The target was a HEPN domain-containing protein from unclassified Candidatus Altiarchaeales.

Target sequence: MADSRDDIDINLIKAFEQRSRADLHSANSLLKSGDYADAAYHAQQCAEKIVKCILILNNQFERTHLTSGIFEECISLLDDKNEWKNKLNDAVEEVRRLEKHWILPRYPEPYNEDVWNPIEEYTKKDAEEAIEKAKFVLDTLTGFMKEVHGIEF

Starting minibinder sequence: NDDDDDFEELERLISDAKSYINMLKRDINESEIDGEQKRELIFLKILFRQLNKYSDGLDDDDKEKVEDKLEELKEKIAELEEILKEKEQ

The two are predicted to dock like this:
Amino acid sequence: MADSRDDIDINLIKAFEQRSRADLHSANSLLKSGDYADAAYHAQQCAEKIVKCILILNNQFERTHLTSGIFEECISLLDDKNEWKNKLNDAVEEVRRLEKHWILPRYPEPYNEDVWNPIEEYTKKDAEEAIEKAKFVLDTLTGFMKEVHGIEF
Amino acid sequence: NDDDDDFEELERLISDAKSYINMLKRDINESEIDGEQKRELIFLKILFRQLNKYSDGLDDDDKEKVEDKLEELKEKIAELEEILKEKEQ
């Protein structure tokens, strides 16, 4: 009769995964059009959203944009013998390295005697590396949720 | 609950910034400095300014609770900047 909380959580997880893949798709399109700062931003958004799927699974969802710390806490609770733990810790590292792309691409800022201008500063290589990291995080976390938690995307 | 969430979010963001700095120190110890380390410092300075502004939106009790943590973060960013200057020499 009443909807299960677990059913709502699974639907929310699937919606976040869809949004995460849409961000990766946007990042790839922006890379092709030469919009490298925007591509890096959407790569970070891809990783942020797929991490939030993990947070929902652990009843630790937060609206924060810097998710690597709480993600690391979730992973620390896994049995040390779990085959996924090393690969998930690698994903934590990649999420953390992407976090600068939440801020740096979006706003020009004064810095010492100069100005940080994202349009001038971001290169194709920066965007490609951000997208590669985001894809690794997305593939790792969806693989984990599928194999360990039985969630089909 | 939403107001309590703002304070707790700020505390987590400060902690995450410290973890980010620890990651960069590890990178420095394990590899040579390149231009991308300067971008990391720019990120941290912008983040600190935004966190400091975020704290201005808290009530006086909550702002006082995070004041020492924000000062510690500021000191850690300054320490990282000195490390990077020494590596450039």

Every structure and every effect on binding described here was a computational prediction, and none was measured.

## Trial 1: Position 23

With M to L at position 23 applied to the starting design, the first parent sequence, predicted binding was greatly reduced. In helix 1, binder M23 had rested against target R96 and R97. Leucine kept both partners and reached target E93, but the binder shifted and its Y20 left target R96. A branched side chain may have fitted beside these arginines less easily than flexible methionine. The replacement was dropped.

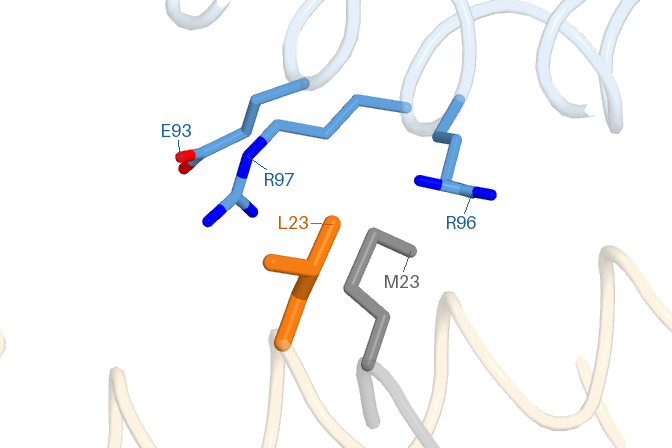
M to L at position 23 beside target E93, R96 and R97, with the old side chain gray, the new one orange and target residues blue. Each close-up shows one of several predicted models, with close polar atoms joined by dashes; the text counts only contacts that most of the models share.

## Trial 2: Positions 43, 46 and 49

A variant combining F to M at position 43, I to A at position 46 and R to E at position 49 was predicted to associate far less readily than the parent sequence. In helix 2, binder F43 had lain against target E99, K100, I103 and L104, while binder I46 met target I103 and E109. In the shifted complex, both replacements had left target I103, and the charge reversal at position 49 had removed a salt bridge to target E109. Any of these losses could have contributed, and all three replacements were discarded.

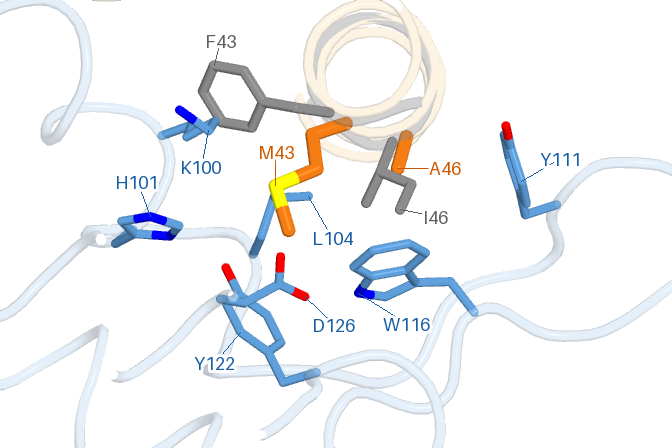
F to M at position 43 and I to A at position 46 near target K100, L104, Y111 and W116, with the old binder laid onto the new pose.

## Trial 3: Position 38

For K to F at position 38, computed binding was far weaker than that of the parent sequence. Binder K38, in helix 2, had leaned on target Y111. Although aromatic rings can stack, phenylalanine found no lasting partner, and binder L47 also lost contact with target I103. Lysine's flexible chain probably reached a surface that the rigid ring could not, and it was retained.

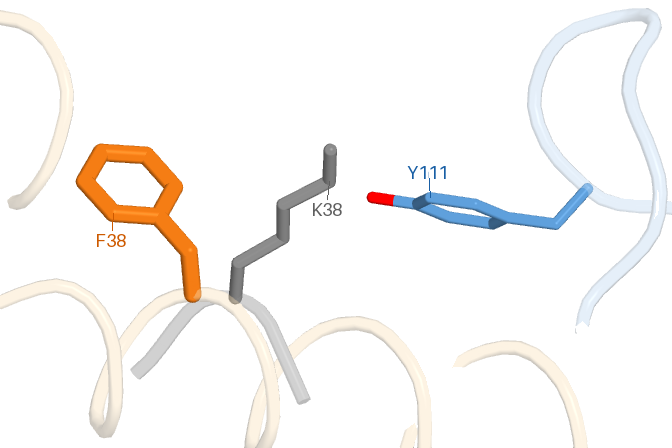
K to F at position 38, shown with target Y111.

## Trial 4: Position 49

With R to T at position 49 in place, binding was predicted to fall. The salt bridge to target E109 disappeared, as did the contact between binder L47 and target I103. Short, uncharged threonine presumably could not replace arginine's reach toward the carboxylate, so the parent sequence stood.

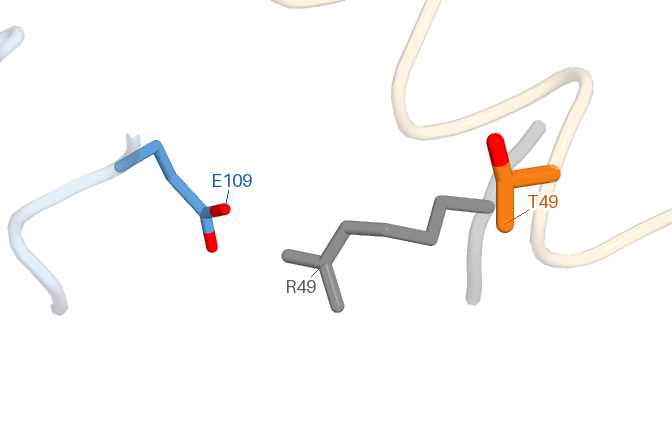
R to T at position 49, shown with target E109.

## Trial 5: Position 47

The variant carrying L to Q at position 47 was expected to associate less readily than the parent sequence. Binder L47 had nestled against target L66 and I103, whereas glutamine only grazed L66. The binder moved, and its R12 lost a salt bridge to target E62. A polar amide seemed poorly suited to this hydrophobic patch, and leucine stayed.

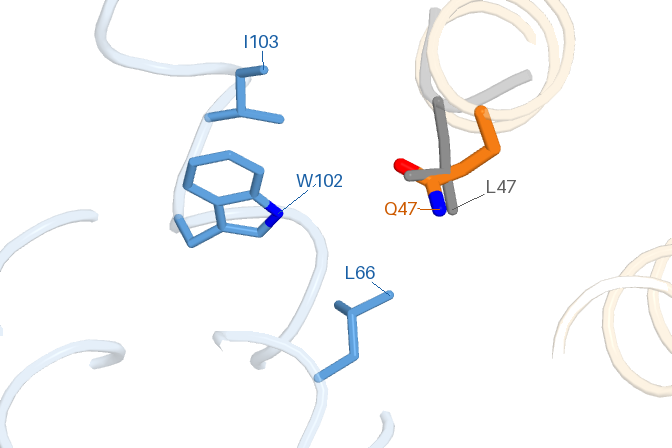
L to Q at position 47 near target L66, W102 and I103.

## Trial 6: Position 36

When E to F at position 36 was assessed, predicted binding was on par with that of the parent sequence. Binder E36, in helix 2, had sat near the acidic target residues D126 and E129. Phenylalanine removed that possible repulsion but formed no stable contact, suggesting that the neighbouring charges had cost little. Like every tie, it was not carried forward.

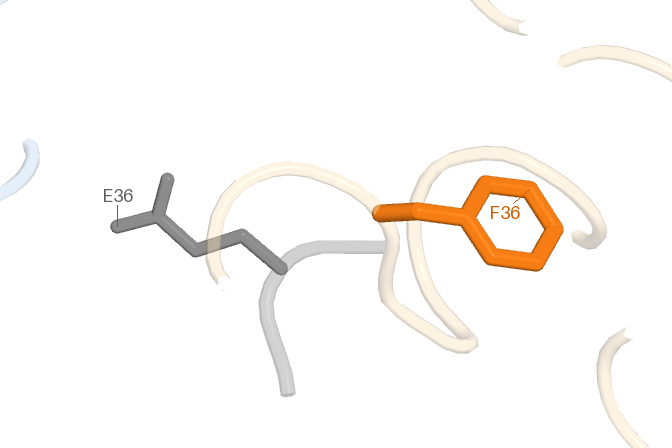
E to F at position 36, with the old binder laid onto the new pose and no target residue near enough to draw.

## Trial 7: Position 42

With I to L at position 42 applied, predicted binding was enhanced. Binder I42, in helix 2, had touched target Y111 and W116. Leucine preserved both contacts and added target L104. The two side chains are isomers, so the gain probably came from shape, with a branch farther from the backbone filling this hydrophobic surface better. This variant became the parent sequence.

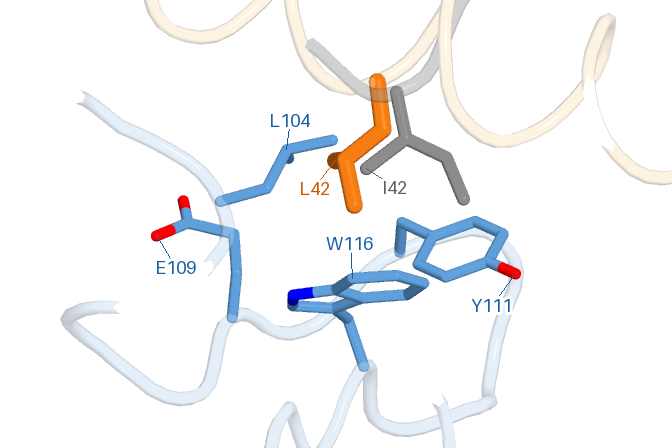
I to L at position 42 among target L104, E109, Y111 and W116.

## Trial 8: Positions 23, 43 and 47

A variant with M to D at position 23, F to T at position 43 and L to K at position 47 was predicted to associate far less readily than the parent sequence. The binder could not be placed reliably, so its new contacts were unknown. The original side chains had covered target L66, I103 and L104, along with R96 and R97. Making all three polar or charged plausibly removed too much nonpolar packing, and the set was rejected.

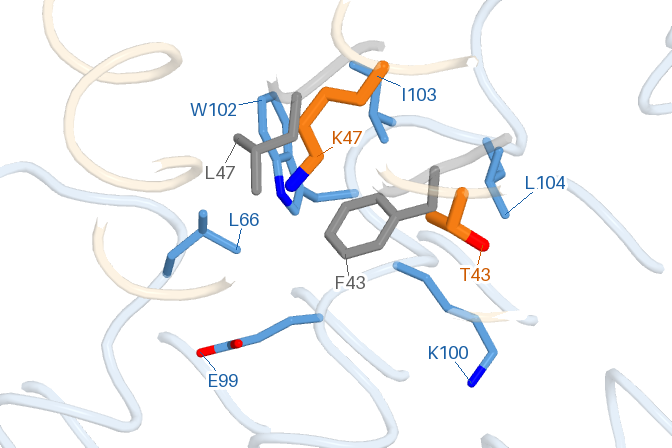
F to T at position 43 and L to K at position 47, shown with target L66, E99, K100, W102, I103 and L104.

## Trial 9: Position 23

The replacement M to L at position 23 was assessed again, now alongside binder L42, and modelled binding was far weaker than that of the parent sequence. Leucine once more added target E93 to R96 and R97, while the binder shifted and its Y20 lost target R96. The repetition supported a preference for methionine's shape, and M23 remained.

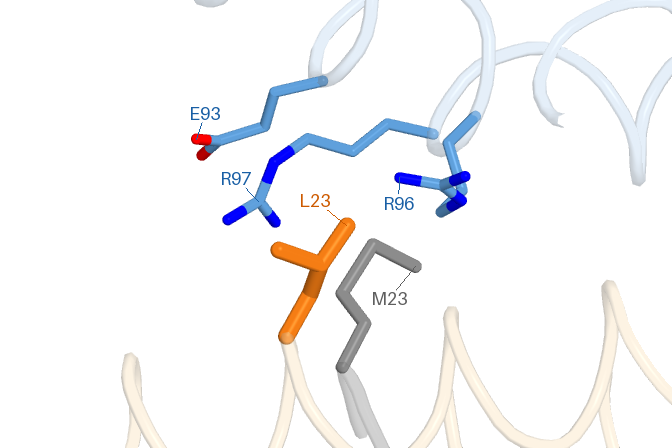
M to L at position 23 beside target E93, R96 and R97.

## Trial 10: Position 40

With E to R at position 40 introduced, computed binding was reduced. Binder E40, in helix 2, had formed a salt bridge with target K100. Arginine instead lay near target R96 and R97 in a displaced complex. Adding positive charge to this basic stretch likely caused repulsion, and the replacement was dropped.

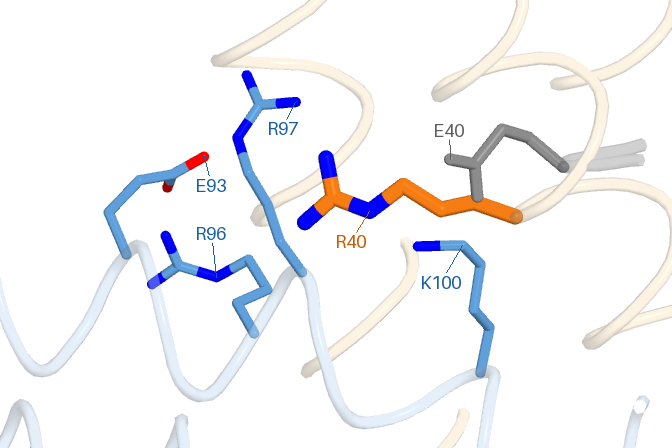
E to R at position 40 near target E93, R96, R97 and K100.

## Trial 11: Positions 39, 40 and 67

The variant combining R to M at position 39, E to S at position 40 and E to K at position 67 was expected to associate about as readily as the parent sequence. Binder R39 had made a salt bridge to target D126 and a hydrogen bond to the backbone of target E121. Methionine traded these for wider packing that included target K100, L104 and Y122. Serine only brushed target K100, but binder E36 took over that salt bridge. Position 67, in helix 3, stayed off the interface. Gains may have balanced losses, and the parent sequence was unchanged.

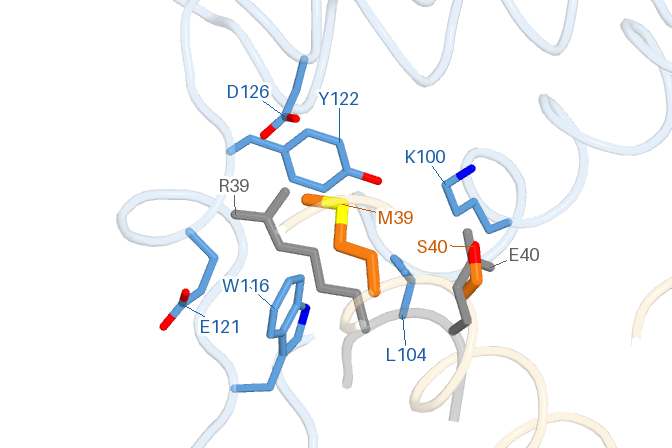
R to M at position 39 and E to S at position 40 near target K100, L104, W116, E121, Y122 and D126.

## Trial 12: Position 13

For L to E at position 13, predicted binding roughly matched that of the parent sequence. This helix 1 position still touched target L66, and glutamate added a hydrogen bond to target T64. That bond perhaps only repaid the cost of putting a charge beside leucine. Binder L13 was kept.

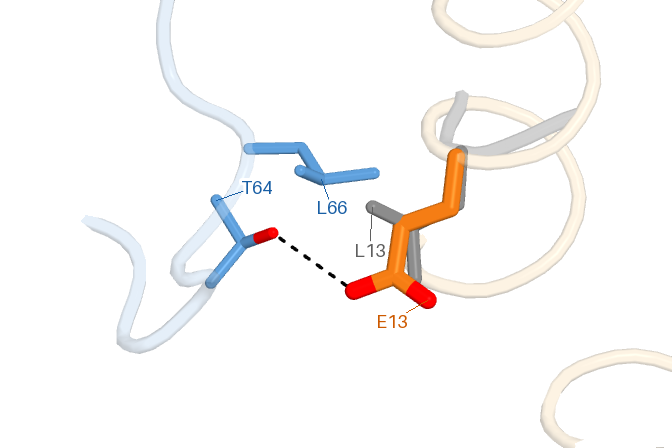
L to E at position 13 beside target T64 and L66.

## Trial 13: Positions 16, 20 and 27

With D to E at position 16, Y to L at position 20 and D to S at position 27 applied to helix 1, binding was predicted to decline. Binder E16 formed a hydrogen bond to the backbone of target G69 but approached the like charge of target E99. Binder L20 still met target R96, while serine gave up a salt bridge to target R97. Poorer charge pairing or the missing aromatic ring could have been responsible, and none of the three was kept.

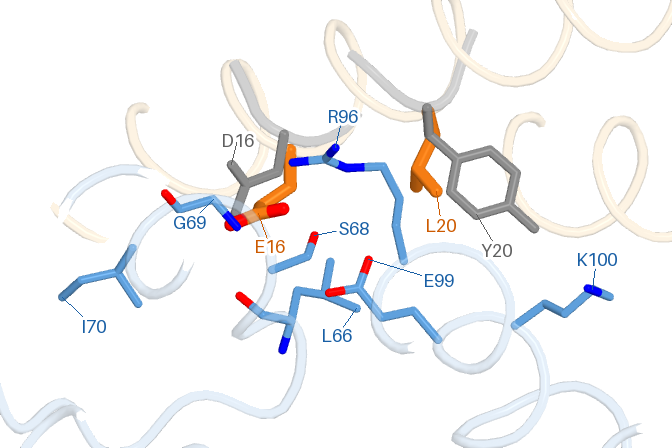
D to E at position 16 and Y to L at position 20 near target L66, G69, R96 and E99.

## Trial 14: Positions 16, 39 and 50

A variant with D to Q at position 16, R to K at position 39 and Q to M at position 50 was predicted to associate more readily than the parent sequence. Binder D16 had only skimmed target L66 and G69, whereas neutral glutamine formed hydrogen bonds to the backbone of both. Lysine preserved arginine's links to target W116, E121 and D126 and added packing against K100, L104 and Y122. In helix 2, methionine settled on target W102, which binder Q50 had scarcely reached. Each change was a plausible contributor, but none was tested alone. All three entered the parent sequence.

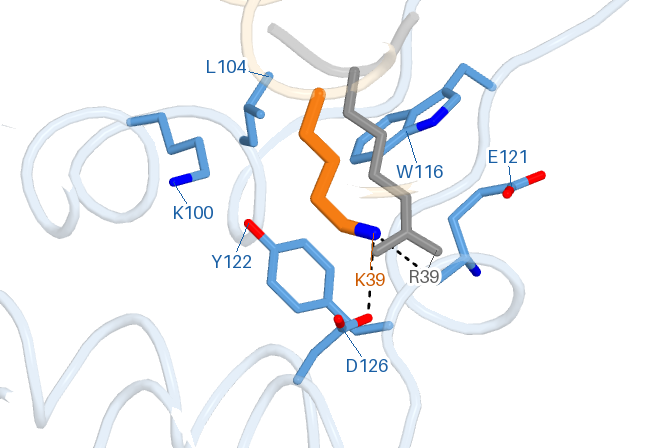
R to K at position 39 among target K100, L104, W116, E121, Y122 and D126.

## Trial 15: Position 8

When E to Y at position 8 was assessed, computed binding was comparable to that of the parent sequence. Neither side chain at this helix 1 position held a contact with the target, which probably explained the tie despite some rearranged polar contacts nearby. The replacement was not adopted.

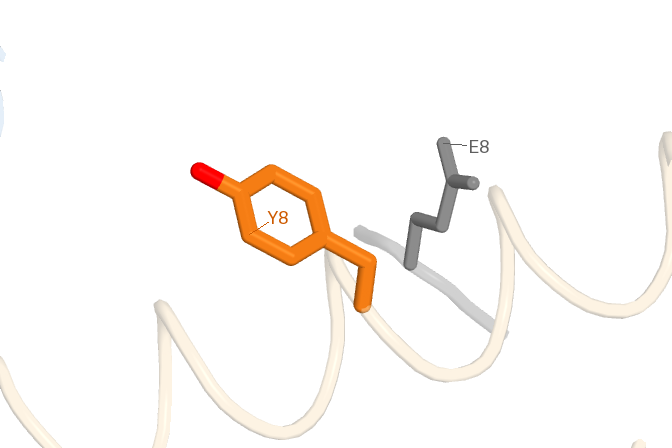
E to Y at position 8, with no target residue near enough to draw.

## The resulting design

The best design came from trial 14 and carried D to Q at position 16, R to K at position 39, I to L at position 42 and Q to M at position 50. It had a confidently modelled interface and was predicted to bind better than the starting design.

Final sequence: NDDDDDFEELERLISQAKSYINMLKRDINESEIDGEQKKELLFLKILFRMLNKYSDGLDDDDKEKVEDKLEELKEKIAELEEILKEKEQ

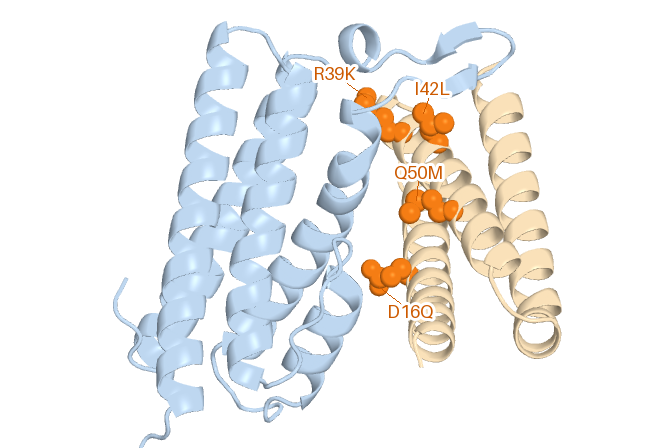
The whole final complex, with the target pale blue, the binder pale orange and the side chains that differ from the start as orange spheres.

The predictions favored a hydrophobic face on binder helix 2, with L42 against target L104 and W116 as the only gain isolated to one replacement. Binder F43, I46 and M50 extended that face across target L66, I103 and W102, although their evidence came from combined replacements. On helix 1, the predictions favored flexible M23 against target R96 and R97, and the best design offered the neutral amide of Q16 to the target backbone.

Around this packing, the predictions favored complementary charges: binder R49 opposite target E109, and an acidic side chain near target K100. Binder K39 paired with target D126, though methionine was tolerated there in one combination. The changes to avoid were leucine at position 23, arginine at position 40, loss of the positive charge at position 49 and several polar replacements of the hydrophobic contacts at once. Phenylalanine at position 38 and glutamine at position 47 were also disfavored, even though neither position held a steady contact in the final model.